Engineer: The target is ribonuclease H from Alphaproteobacteria: MTTKVELFTSGACPQNPGPGGWAHLLRKPGKERLRGGKAKHTTNNQMELVAVIKGLELLKSPRIVHIITDSRYIIDGMTCWIAKWKAQNWSLNKSGSKQVKNAELWQKLDALCKIHQITWEWVKGQSGHPDNERVDQEANRYAKAANA

The starting minibinder is: MSEEEYEEMYRASKILMMKVWDEVGAEALLNNPEVLEEILEEAKKQGLDPEIVRELWETYKEFLQ

This is the structural model for those sequences.
């Protein structure tokens, strides 16, 4: 039986672009762990992508993963647009002179999502979701540390 | 607006945006800001919330440049 896990994620980049942080809370039955990291030169959406990628990379075998984020960028990219990007070889135009922004990160996330069974949940930021608020605070803590 | 009503409007607004993408393409959307006003007019005709459509537009610009 495939184990179900929850993955809460957040990215932060207050002076976007600039110093940023990412965090995730990976929860299994009876245990959880909050992790994060910083980046000196990044964007908010890059940190959102990295948070999910780093969380999924911790899983050593296929899992049923429920991913919770307040990022419409992540949710809409993965649920609405990624098929179009793949069909167009990650180009925004026929000539290939314009690429989907963050294409390498999107490609990595797509590959990780093929390993697992992913479900997505959007939550409104700062609306009383304690686990979302925990990862948001941790991502901002790393973003502040990156500015040091 | 209730959370359920918001999510239903957000979903309907995504369908509109996907149709626009299919009709004009991503690069044309970037280069023609007046397309947003046409989208907002169509959204109003469908009973959609123009502020939700603006949120979607800003998010989609982040995919494009």
């Amino acid at each position: 039986m495939t184990t179900k896990v929850e993955l809460f994620t957040s990215g932060a980049c207050p002076q976007n672009p600039g110093p940023g942080g990412w965090a995730h809370l990976l929860r299994k039955p009876g245990k959880e762990r909050l992790r994060g990291g910083k980046a000196k030169h990044t964007t908010n959406n890059q940190m959102e992508l990295v948070a999910v990628i780093k969380g999924l990379e911790l899983l050593k075998s296929p899992r049923i993963v429920h991913i919770i984020t307040d990022s419409r960028y992540i949710i809409d990219g993965m649920t609405c647009w990624i098929a179009k990007w793949k069909a167009q070889n990650w180009s925004l135009n026929k000539s290939g002179s314009k690429q989907v922004k963050n294409a390498e990160l999107w490609q990595k996330l797509d590959a990780l999502c093929k390993i697992h069974q992913i479900t997505w949940e959007w939550v409104k930021g700062q609306s009383g979701h304690p686990d979302n608020e925990r990862v948001d605070q941790e991502a901002n803590r790393y973003a502040k540390a990156a500015n040091a | 607006m209730s959370e359920e009503e918001y999510e239903e409007m957000y979903r309907a607004s995504k369908i509109l945006m996907m149709k626009v993408w299919d009709e004009v393409g991503a690069e044309a959307l970037l280069n023609n800001p007046e397309v947003l006003e046409e989208i907002l007019e169509e959204a109003k005709k469908q009973g959609l919330d123009p502020e939700i459509v603006r949120e979607l537009w800003e998010t989609y610009k982040e995919f494009l440049q």

Analyst: All structures and binding effects here are predicted, not measured.

Engineer: Could Y10E+E27Q boost the binder's predicted affinity for the target?

Analyst: No, it is predicted to reduce binding. Binder Y10 lies against target R72 and hydrogen-bonds to target D76, while binder E27 only grazes a loop. The mutant has no reliable pose. Glutamate may repel D76, but the two edits' effects can't be separated.

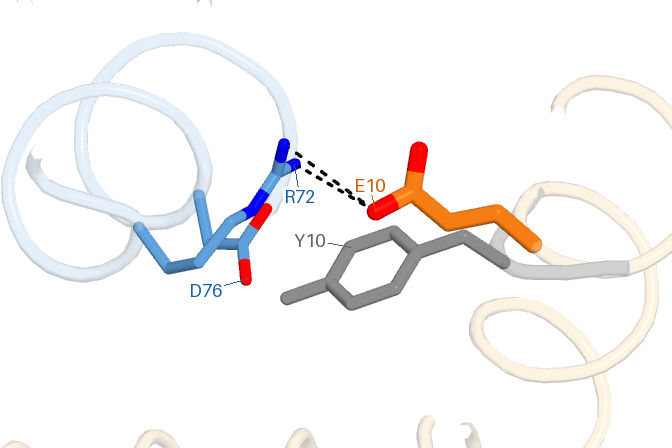
Y10E beside target R72 and D76, with the old side chain gray, the new one orange and target residues blue. Throughout, dashed lines are the polar contacts of just the one model drawn; the description keeps to bonds found in a majority of the models.

Engineer: Would Y6F+F63G be a step backward?

Analyst: Yes, predicted binding worsens, and the binder's placement becomes uncertain. Binder Y6 rests on target W122, and binder F63 nestles among target Y73, G77, W81, W85 and W106. Glycine would leave that aromatic pocket empty, though either edit could contribute.

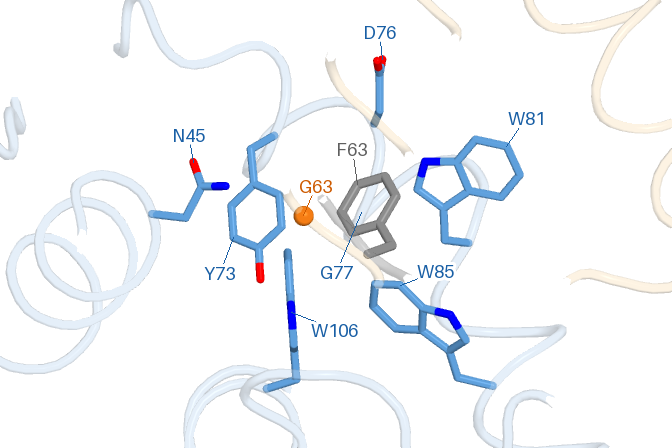
F63G among target Y73, W81, W85 and W106.

Engineer: Is W21I expected to strengthen binding?

Analyst: No, it is predicted to weaken it. W21, on the binder's first helix, leans on target W81. Isoleucine may be too small to replace that ring, but no dependable pose shows this.

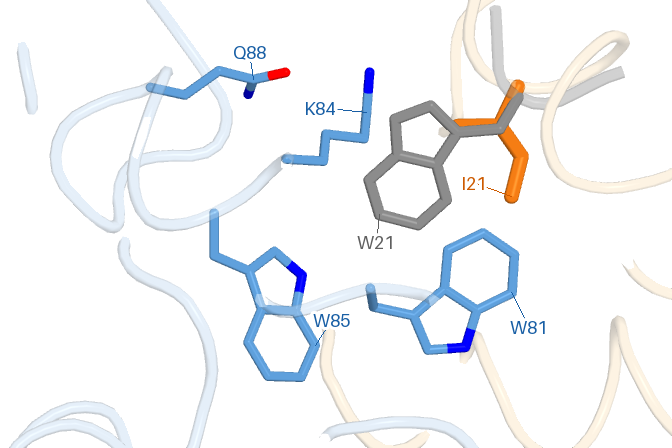
W21I near target W81, K84, W85 and Q88.

Engineer: Does E27S+F63D weaken the modelled interaction?

Analyst: Yes, it is predicted to weaken it greatly, leaving no convincing pose. Binder E27 is peripheral, so I suspect the cost of putting a charge in binder F63's pocket, though the pair doesn't isolate that.

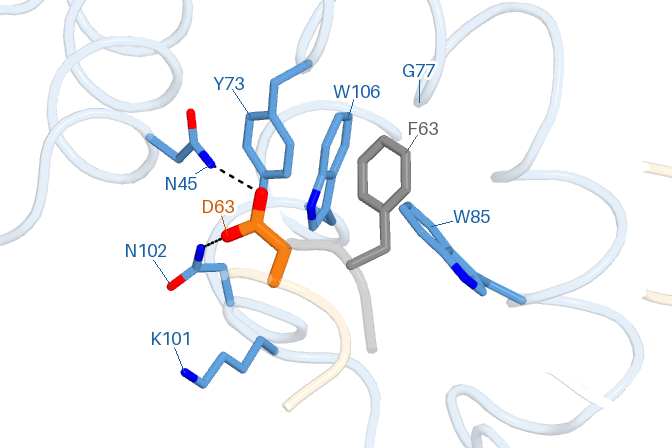
F63D near target Y73, W85, K101 and W106.

Engineer: Could L64Y boost predicted affinity?

Analyst: Yes, it is expected to boost it greatly, and this mutant replaces the start as the incumbent. On the binder's fourth helix, leucine touches target L92. Tyrosine keeps that contact, reaches target V100 and hydrogen-bonds to target W85, so a ring with a polar tip seems to suit this spot. Binder M17, M18 and W21 also gain contacts.

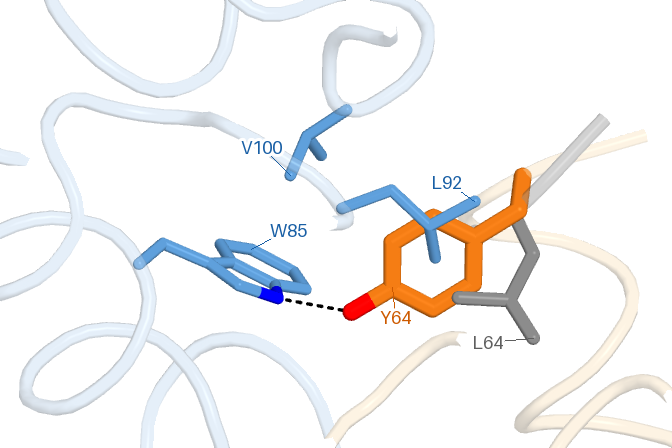
L64Y beside target W85, L92 and V100.

Engineer: Would F63A set this incumbent back?

Analyst: Yes, predicted binding worsens sharply. Alanine keeps the backbone hydrogen bond with target K101 and still touches target W81 and W85, but loses target Y73, D76, G77 and W106. A methyl group apparently can't fill the pocket.

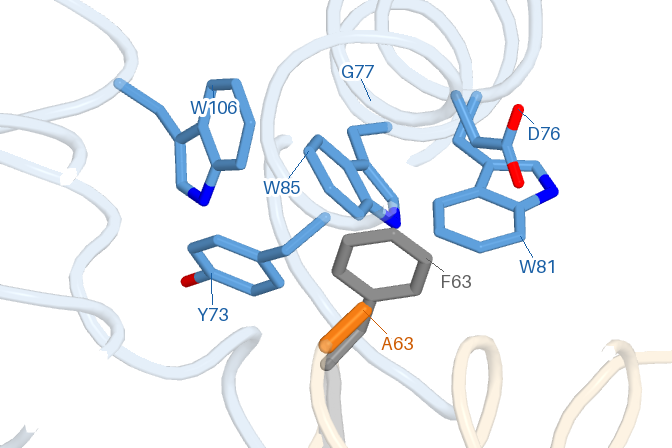
F63A among target Y73, W81, W85 and W106.

Engineer: Is M18K expected to strengthen binding?

Analyst: Yes, that is the prediction, and it joins L64Y in the incumbent. This first-helix methionine touches target C80, W81 and K84, whereas lysine keeps only W81. Binder E27 gains a hydrogen bond to target N93, but binder M17 and W21 lose contacts, so the contacts don't readily explain the gain.

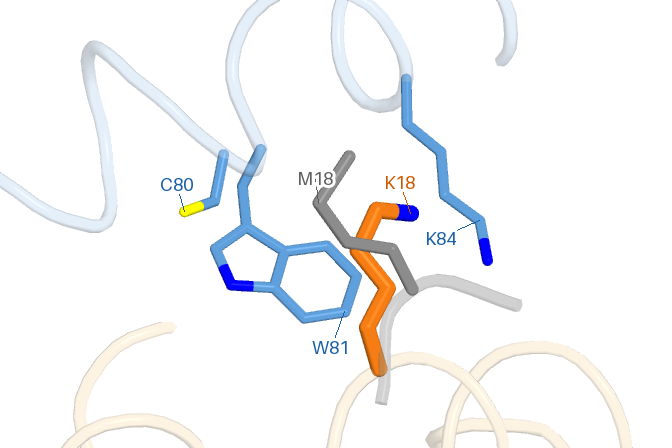
M18K beside target C80, W81 and K84.

Engineer: With M18K in place, does F63A weaken the predicted interaction?

Analyst: Yes, the modelled interaction is much weaker. The binder sits differently, and alanine retains only target W85 and the backbone bond with target K101. That bond seems insufficient without the ring.

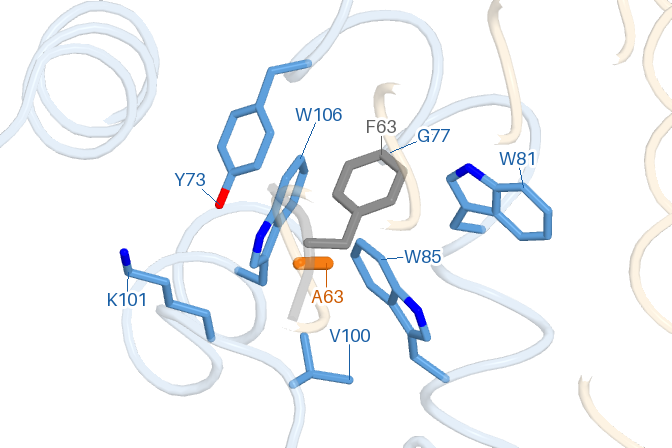
F63A near target Y73, W81, W85 and K101.

Engineer: Could Q65F boost computed affinity?

Analyst: No, it is predicted to reduce binding severely. The binder's terminal glutamine makes a backbone hydrogen bond to target K101, which phenylalanine merely brushes. Binder T59, F63 and Y64 lose contacts too, suggesting that the neighbouring helix is disturbed.

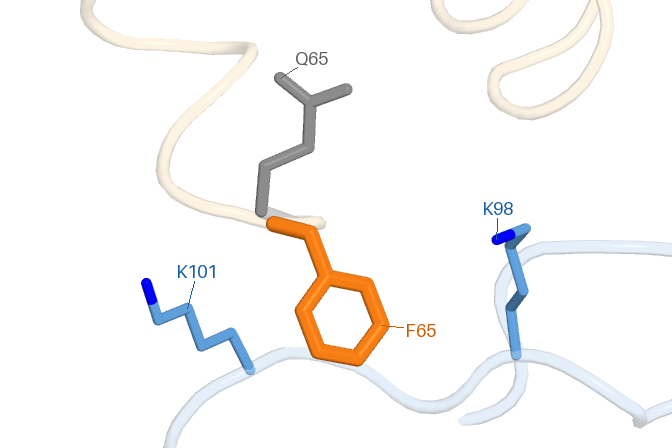
Q65F beside target K98 and K101.

Engineer: Would T59V be a step backward?

Analyst: No, the prediction is more like standing still, so the incumbent stays. On the binder's fourth helix, both similarly sized residues rest against target R72 and Y73. Threonine's hydroxyl appears dispensable.

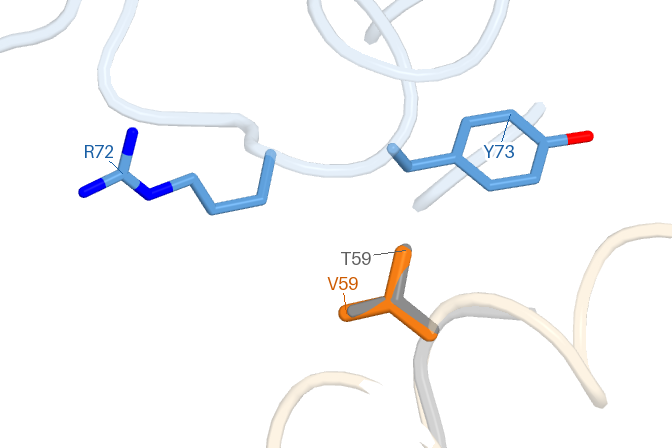
T59V beside target R72 and Y73.

Engineer: Is L30Y+Y60M expected to strengthen binding?

Analyst: No, it is predicted to weaken it considerably. Binder L30 skims target L92, while tyrosine finds no lasting partner. Binder Y60 touches target D76 and W81, while methionine keeps only W81. Binder Y64 also loses its hydrogen bond to target W85, but neither edit can be blamed alone.

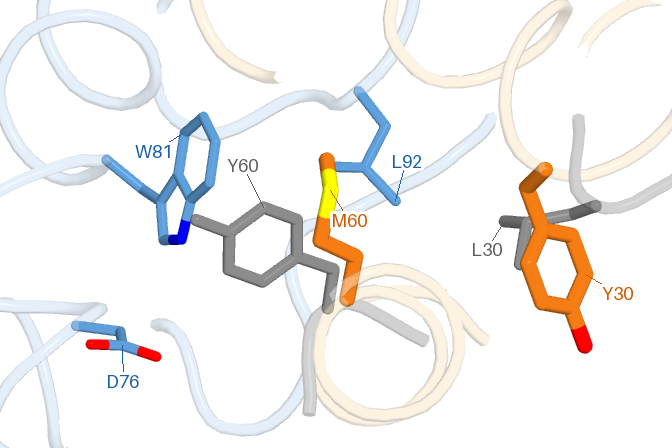
L30Y+Y60M near target D76, W81 and L92.

Engineer: Does K14Y weaken the modelled interaction?

Analyst: Yes, predicted binding falls steeply. Tyrosine at this first-helix position keeps lysine's contact with target C80 but gives up its salt bridge to target D76. New hydrogen bonds from binder E3 to target K124 and H129 apparently don't compensate.

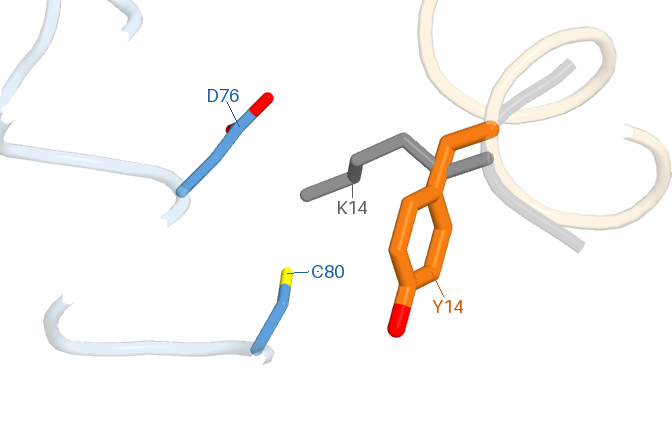
K14Y beside target D76 and C80.

Engineer: Could T59W boost predicted affinity?

Analyst: No, it is expected to reduce it drastically, and no trustworthy pose emerges. The space beside target R72 and Y73 accepts threonine or valine, so tryptophan is probably too bulky.

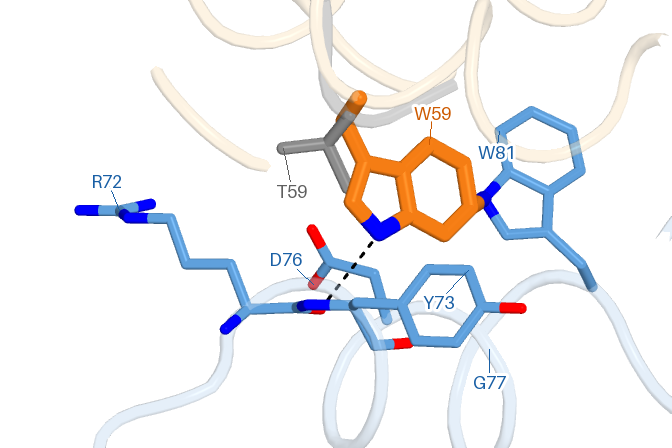
T59W near target R72, Y73, D76 and W81.

Engineer: Would Y10E alone be a step backward?

Analyst: Yes, predicted binding worsens. Tyrosine's contacts with target R72 and D76 vanish, and glutamate makes no stable replacement. The binder shifts, breaking the salt bridges from its E7 to target R72 and from its K14 to target D76.

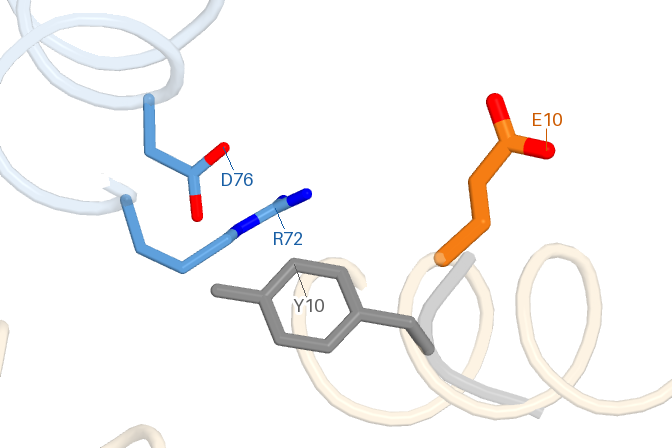
Y10E beside target R72 and D76.

Engineer: Is Y10S expected to strengthen binding?

Analyst: No, it is predicted to weaken it. Serine also loses hold of the target, the pose shifts, and the same salt bridges break. Since serine is neutral, losing tyrosine explains both mutants better than charge repulsion alone.

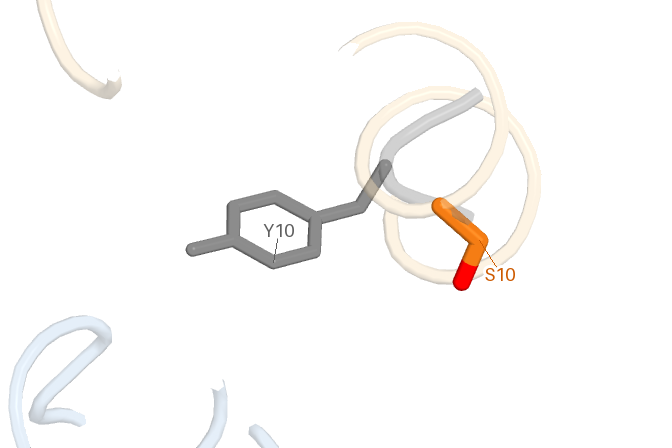
Y10S with the old binder laid onto the new pose and no target residue close enough to draw.

Engineer: Does F63W weaken the computed interaction?

Analyst: Yes, binding is expected to be far weaker, with no settled pose. Phenylalanine fits among target Y73, W81, W85 and W106, where a larger double ring may not. Being aromatic seems not to be enough.

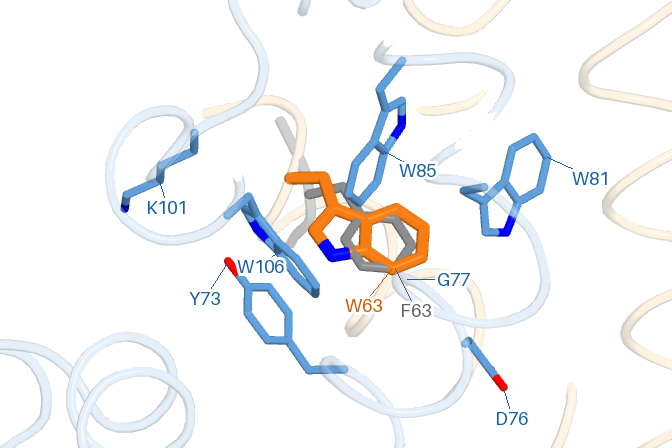
F63W among target Y73, W81, W85 and W106.

Engineer: Could K14L+T59V boost modelled affinity?

Analyst: Yes, it is predicted to boost binding, and both edits enter the incumbent. Leucine trades lysine's salt bridge for packing against target D76 and W81, while keeping target C80. Valine keeps target R72 and swaps target Y73 for D76, and binder E3 gains hydrogen bonds to target K124 and H129. T59V alone looks neutral, which points to K14L or the combination. The salt bridge thus seems replaceable, so K14Y may suffer from its shape.

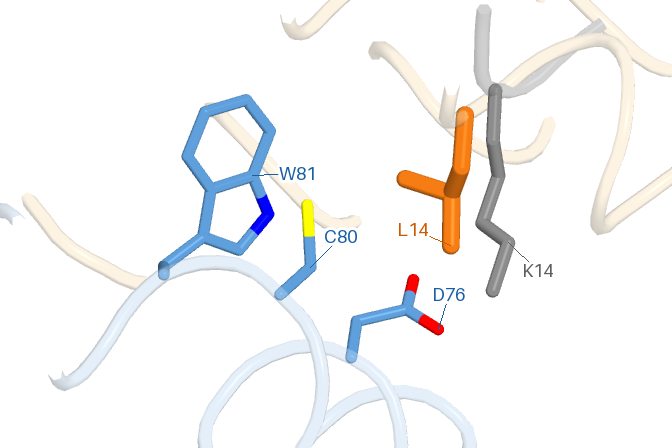
K14L beside target D76, C80 and W81.

Engineer: Would F63E be a step backward?

Analyst: Yes, predicted binding worsens greatly, and the binder can't be placed reliably. Glutamate presumably sacrifices the ring's packing and brings an unpaired charge into the target's aromatic pocket.

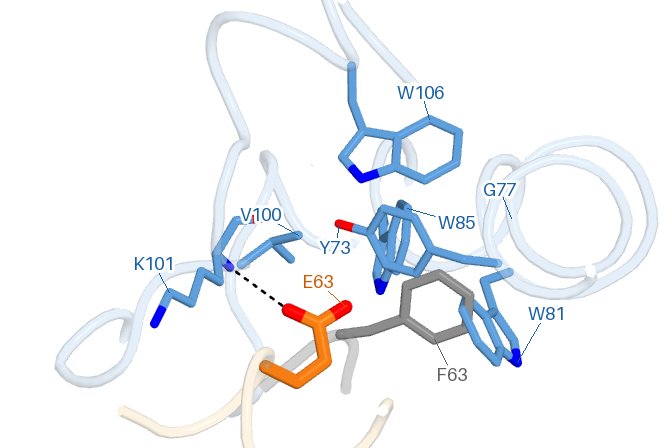
F63E among target Y73, W81, W85 and W106.

Engineer: Which design comes out best?

Analyst: The incumbent with K14L+M18K+T59V+L64Y, predicted to bind far better than the start, with a confidently modelled interface: MSEEEYEEMYRASLILMKKVWDEVGAEALLNNPEVLEEILEEAKKQGLDPEIVRELWEVYKEFYQ

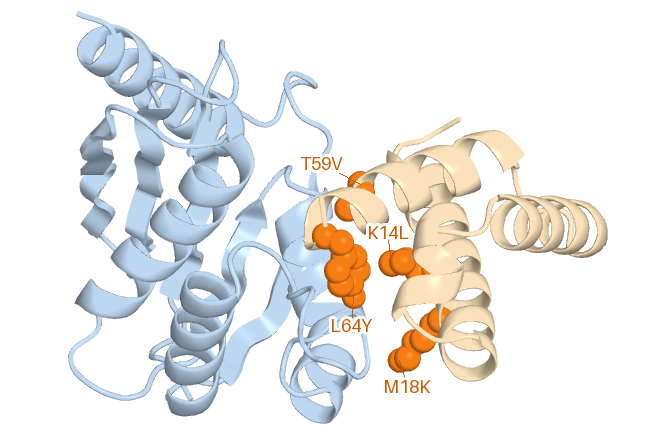
The final complex, with the target pale blue, the binder pale orange and side chains that differ from the start as orange spheres.

Engineer: What does this target want from a binder?

Analyst: The predictions favor an interface carried by the binder's first and fourth helices. On the fourth, they favor F63 in the target's aromatic pocket, Y64 bonding to target W85, and compact valine or threonine at 59. On the first, they favor Y10 against target R72 and D76, W21 against target W81, leucine at 14 (seen only with V59) and, for unclear reasons, lysine at 18. They also support keeping binder Q65 and, less certainly, Y60.

They argue against shrinking, enlarging or charging binder position 63, and against glutamate or serine at 10. A new aromatic ring is favored at 64, where it adds packing and a hydrogen bond, but those tried at 14, 59 and 65 are all predicted to cost heavily.